Engineer: The target is a DUF3221 domain-containing protein from Eubacteriales, possibly just one domain of it: MKKLLMLISIISLFTVGCTSNNSNEKGKIDIRGKVTSINIDGDNSTILVEGKLEDDTNYDEAYITITKDTKIQKYDMDDSFNSSELELGFIVEVIFEGPVKETSPAQGTAKVLKIISE

The starting binder is an antibody Fv: VH: EVQLVESGGGLVKPGGSLRLSCAASGFTFSRLYMNWVRQAPGKGLEWVGRIRRKSYSNPTDYAAPVKGRFTISRDDSKNTLYLQMNSLKSEDTAVYYCTTNFVESGPFREYNYWGQGTLVTVSS VL: QSVLTQPPSVSGAPGQRVTISCTGSSSNIGLSPGVYWYQQLPGTAPKLIIYGDNKRPSGVPDRFSASKSGPSASLAITGLQAEDEADYYCQSEDYSVRPSWVFGTGTKVTVL

Where does it sit?

Analyst: On several strands and loops, including an acidic patch at Asp60 and Glu61, nearby Tyr63, and a loop from Pro99 to Pro105. All structures and binding effects here are computed, not measured. Binder residues carry H: or L: for the heavy or light chain, and target residues have no prefix. Numbering is sequential along each chain.

Engineer: The first round is H:p.Asn101Glu/H:p.Phe102Pro. Keep or toss, binding-wise?

Analyst: Toss; predicted binding worsens greatly. In CDR-H3, H:Asn101 hydrogen-bonds to Ser104 and the backbone of Glu102, while H:Phe102 pairs backbone to backbone with Ser104. The variant has no reliable pose. Glutamate may repel Glu102, and proline restricts the backbone and lacks an amide hydrogen, but neither replacement can be blamed alone.

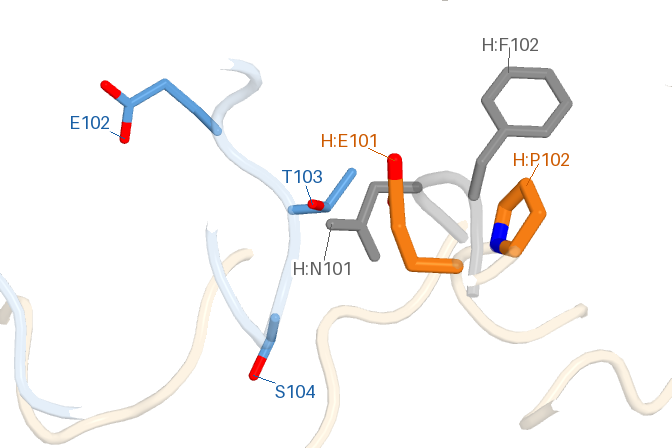
H:p.Asn101Glu/H:p.Phe102Pro, with old side chains gray, new ones orange, and target Glu102, Thr103 and Ser104 blue. Here and below, any dashes link polar atoms that lie close in one sampled model; the text follows the consensus of the predictions, so the two can differ.

Engineer: After H:p.Glu110Tyr, how well does this binder bind?

Analyst: Far less well, by prediction, so the start remains the working design. H:Glu110 in CDR-H3 forms a salt bridge with Lys101 and a hydrogen bond to Gln107. The tyrosine variant cannot be placed with confidence. Plausibly, a bulky neutral ring is a poor substitute for an acid beside that lysine.

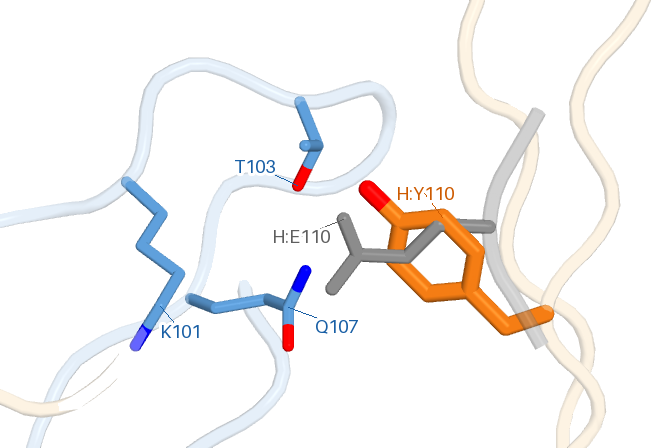
H:p.Glu110Tyr with target Lys101, Thr103 and Gln107.

Engineer: Would L:p.Pro99Tyr leave the binder binding any differently from the working design?

Analyst: Yes, more strongly in the predictions, and it is carried forward. The CDR-L3 proline only grazes Glu102, whereas tyrosine packs against it. L:Glu93 also gains contact with Lys101. The larger side chain seems to fill space beside the target loop.

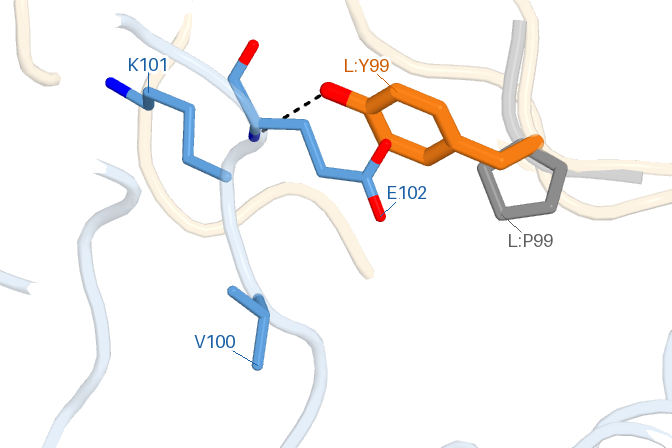
L:p.Pro99Tyr with target Val100, Lys101 and Glu102, the old binder laid onto the new pose.

Engineer: H:p.Tyr33Phe/H:p.Asn58Tyr/H:p.Gly106Asp: keep or toss?

Analyst: Keep; computed binding improves. H:Tyr33 in CDR-H1 lies against Glu102, Thr103 and Ser104, with a backbone hydrogen bond to Ser104, while phenylalanine only brushes Glu102 and Ser104. Position H:58 in CDR-H2 has no stable contact either way, and H:106 in CDR-H3 stays at the fringe of Tyr63. The pose shifts, however: H:Arg53 gains a hydrogen bond to Ser104, and H:Pro107 settles against Tyr63. That may explain the gain, which belongs to the replacements as a set.

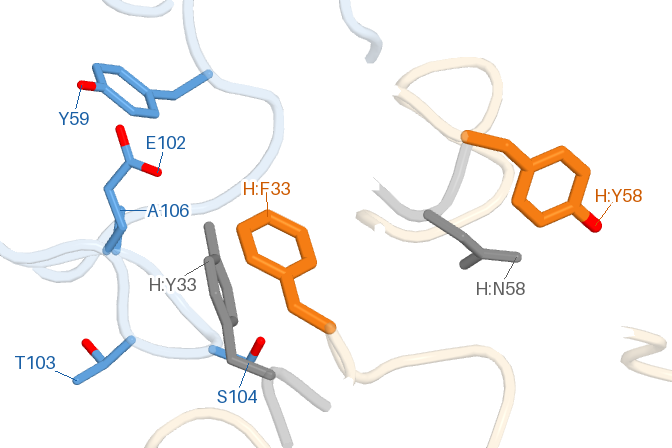
H:p.Tyr33Phe/H:p.Asn58Tyr with target Tyr59, Glu102, Thr103, Ser104 and Ala106.

Engineer: How well does it bind after L:p.Tyr36Arg/L:p.Tyr99Asn?

Analyst: Less well than before, the predictions say, so both tyrosines stay. L:Tyr36 in CDR-L1 hydrogen-bonds to Lys101, while arginine hardly reaches Lys101 or Thr103. L:Asn99 still rests against Glu102, but its hydrogen bond moves from that residue's backbone to Val100's. L:Tyr95 loses its own bond to Val100, and L:Glu93 gains one to the Glu102 backbone. A positive charge near Lys101 could be the cost, as could losing either ring.

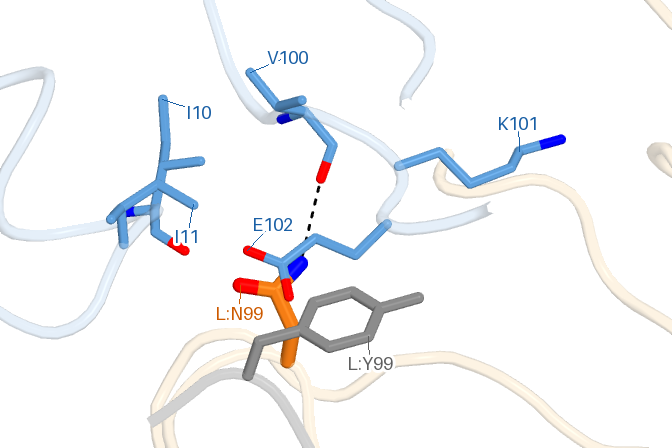
L:p.Tyr99Asn with target Ile10, Ile11, Val100, Lys101 and Glu102.

Engineer: Would H:p.Ser105Gly make it bind any differently?

Analyst: Yes, more strongly as modelled, and it joins the working design. Serine in this CDR-H3 position skims Tyr63, whereas glycine hydrogen-bonds to it through the backbone. Glycine's flexibility may permit the closer fit. The pose shifts too: H:Phe33 packs against Glu102 and Thr103, and the H:Arg31 backbone bonds to Ser104. H:Phe102 leaves Thr103 and H:Asn101 loses its bonds to Glu102 and Ser104, so those appear dispensable in this pose.

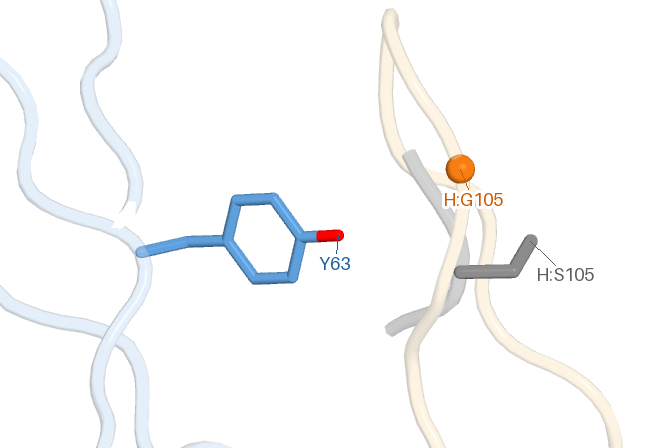
H:p.Ser105Gly with target Tyr63, the old binder laid onto the new pose.

Engineer: H:p.Leu32Gln/L:p.Ser32Asp: keep or toss?

Analyst: Keep; predicted binding improves. Neither residue at H:32 in CDR-H1 holds a target contact. In CDR-L1, aspartate forms a salt bridge with Lys101 where serine had no lasting partner. Elsewhere, H:Arg50 bonds to the Glu102 backbone and H:Val103 meets Pro105, while H:Arg31 and H:Val103 lose backbone bonds to Ser104 and H:Phe33 leaves Glu102. The new charge pair is a tempting explanation, but this round does not isolate it.

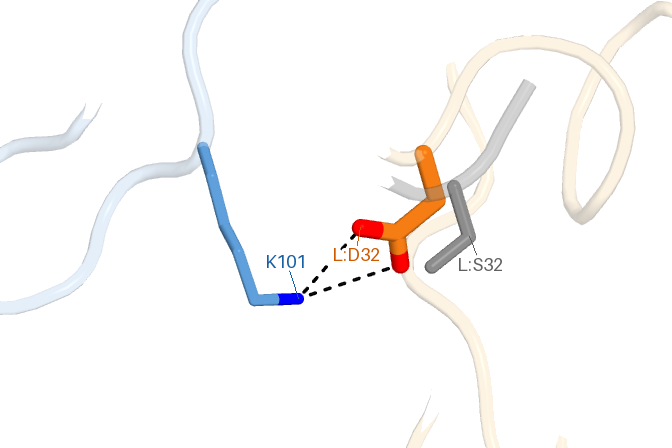
L:p.Ser32Asp with target Lys101.

Engineer: After H:p.Tyr56Ser, how well does it bind?

Analyst: Much less well, by prediction, so tyrosine stays. From CDR-H2, H:Tyr56 packs against Leu53, Tyr59 and Asp60, and hydrogen-bonds to both the side chain and backbone of Asp60. Serine retains only a faint touch on Leu53. It has a hydroxyl too, but presumably lacks the necessary reach and surface. H:Arg50 also loses its bonds to Glu102, and regained bonds to Ser104 and Val100 do not compensate.

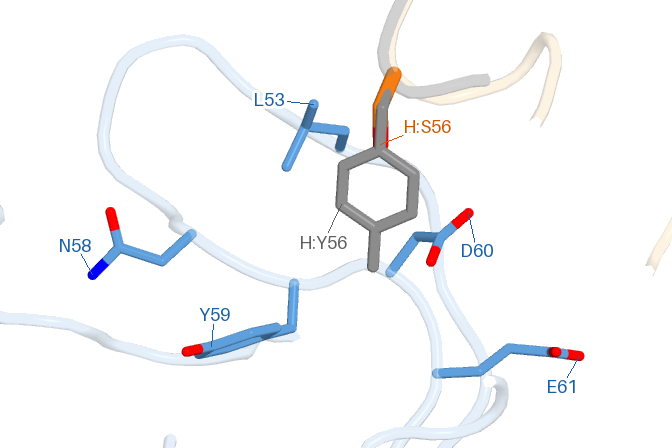
H:p.Tyr56Ser with target Leu53, Asn58, Tyr59, Asp60 and Glu61.

Engineer: Would L:p.Val97Arg change how it binds?

Analyst: No, computed binding is essentially the same, and valine stays. Neither side chain at this CDR-L3 position engages the target steadily. Elsewhere, gains including a salt bridge from L:Glu93 to Lys101 may offset the loss of H:Arg50's bridge to Glu102.

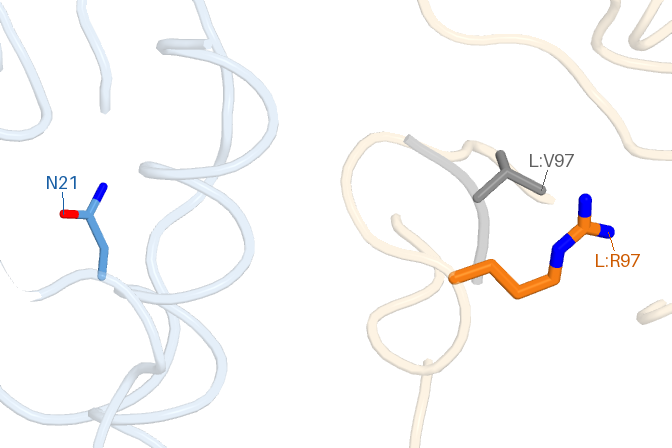
L:p.Val97Arg with target Asn21.

Engineer: H:p.Glu104Met: keep or toss?

Analyst: Either. Predicted binding is unaffected, and the working design retains glutamate. In the starting design this CDR-H3 residue contacts Tyr63, Ser104, Pro105 and Gln107, but by now it merely grazes Tyr63, as does methionine. That is probably why its charge matters little.

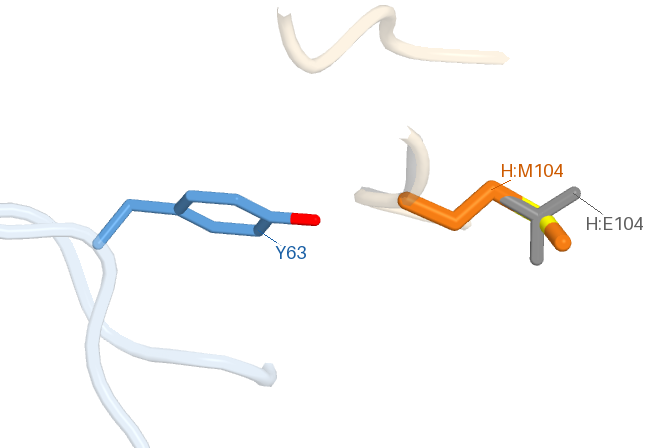
H:p.Glu104Met with target Tyr63.

Engineer: How well does it bind after L:p.Arg98Ala?

Analyst: About as well as before, as modelled, and arginine stays. Alanine removes a salt bridge from CDR-L3 to Glu102 and supplies no contact of its own. Glu102 also pairs with H:Arg50, which may make this bridge redundant.

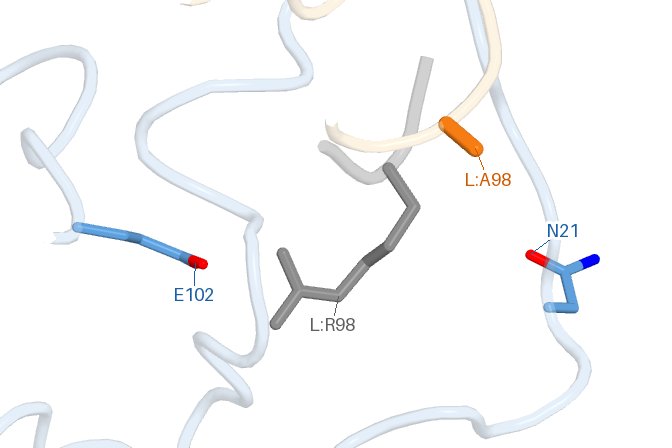
L:p.Arg98Ala with target Asn21 and Glu102.

Engineer: Would L:p.Leu31Val leave it binding any differently?

Analyst: No, essentially no differently in the predictions, so leucine remains. Both side chains rest against Pro99 from CDR-L1, suggesting that a smaller hydrophobic group suffices to meet the proline ring.

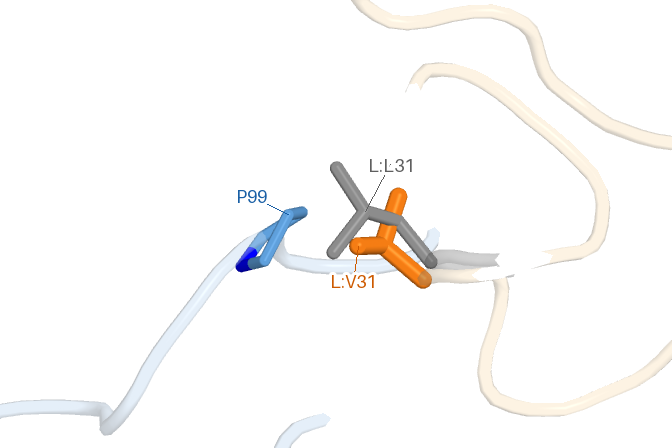
L:p.Leu31Val with target Pro99.

Engineer: L:p.Asp32Ser: keep or toss?

Analyst: Either. Expected binding is about the same, and aspartate stays. Reverting removes its salt bridge to Lys101, along with L:Gly34's backbone bond to that lysine and H:Arg50's bond to the Glu102 backbone. But Lys101 gains a salt bridge with H:Glu110 and a hydrogen bond with L:Tyr36, so it appears able to swap partners. With H:Gln32 present, the earlier paired gain does not require the aspartate.

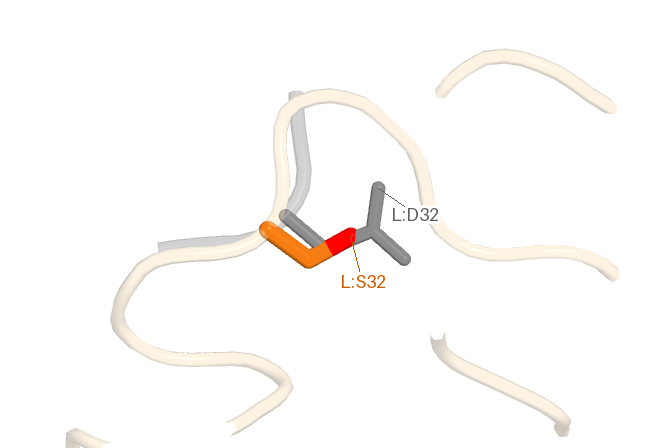
L:p.Asp32Ser, the old binder laid onto the new pose, with no target residue near enough to draw.

Engineer: After L:p.Leu31Trp, how well does it bind?

Analyst: About as well as before, by prediction, so leucine is retained. Tryptophan covers Gly98 as well as Pro99, while L:Tyr95 trades its packing against Pro99 for a hydrogen bond to the Val100 backbone. The extra bulk seems to redistribute contacts without a net benefit.

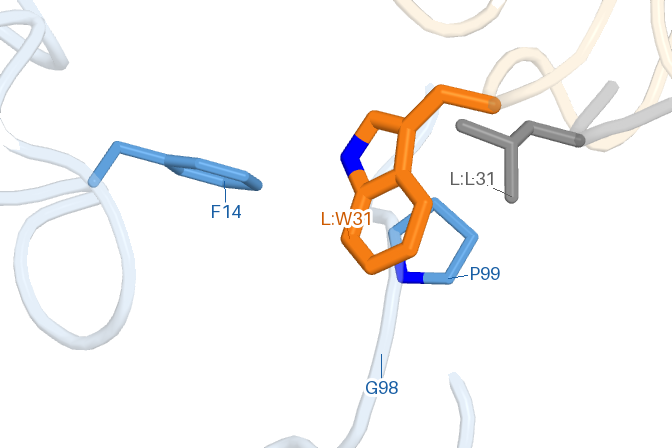
L:p.Leu31Trp with target Phe14, Gly98 and Pro99.

Engineer: Which design comes out best overall?

Analyst: The one carrying H:p.Leu32Gln/H:p.Tyr33Phe/H:p.Asn58Tyr/H:p.Ser105Gly/H:p.Gly106Asp and L:p.Ser32Asp/L:p.Pro99Tyr. It is predicted to bind far better than the start, with a confidently modelled interface. Its sequence is: VH: EVQLVESGGGLVKPGGSLRLSCAASGFTFSRQFMNWVRQAPGKGLEWVGRIRRKSYSYPTDYAAPVKGRFTISRDDSKNTLYLQMNSLKSEDTAVYYCTTNFVEGDPFREYNYWGQGTLVTVSS VL: QSVLTQPPSVSGAPGQRVTISCTGSSSNIGLDPGVYWYQQLPGTAPKLIIYGDNKRPSGVPDRFSASKSGPSASLAITGLQAEDEADYYCQSEDYSVRYSWVFGTGTKVTVL

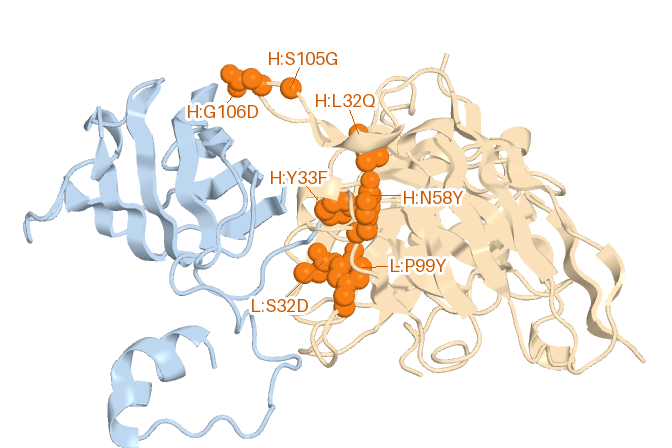
The whole final complex, target pale blue and binder pale orange, with side chains that differ from the start as orange spheres.

Engineer: So what does this target want from a binder?

Analyst: At the acidic patch, the predictions favor a large, hydrogen-bonding aromatic at H:56, with H:Arg31 and H:Arg53 supplying positive charge. Along the strands they favor glycine at H:105 beside Tyr63, with H:Val103 and H:Phe108 packing there and H:Asp106 bonding to Asn39.

At the target loop, they favor tyrosine at L:99 against Glu102, with H:Arg50 as a charge partner, and acidic or hydrogen-bonding groups around Lys101 and Gln107, notably H:Glu110. Hydrophobic residues of several sizes serve at L:31, and the salt bridges from L:32 and L:98 are individually dispensable.

The predictions argue against shrinking H:Tyr56 to serine, putting tyrosine at H:110, combining glutamate at H:101 with proline at H:102, and combining arginine at L:36 with asparagine at L:99.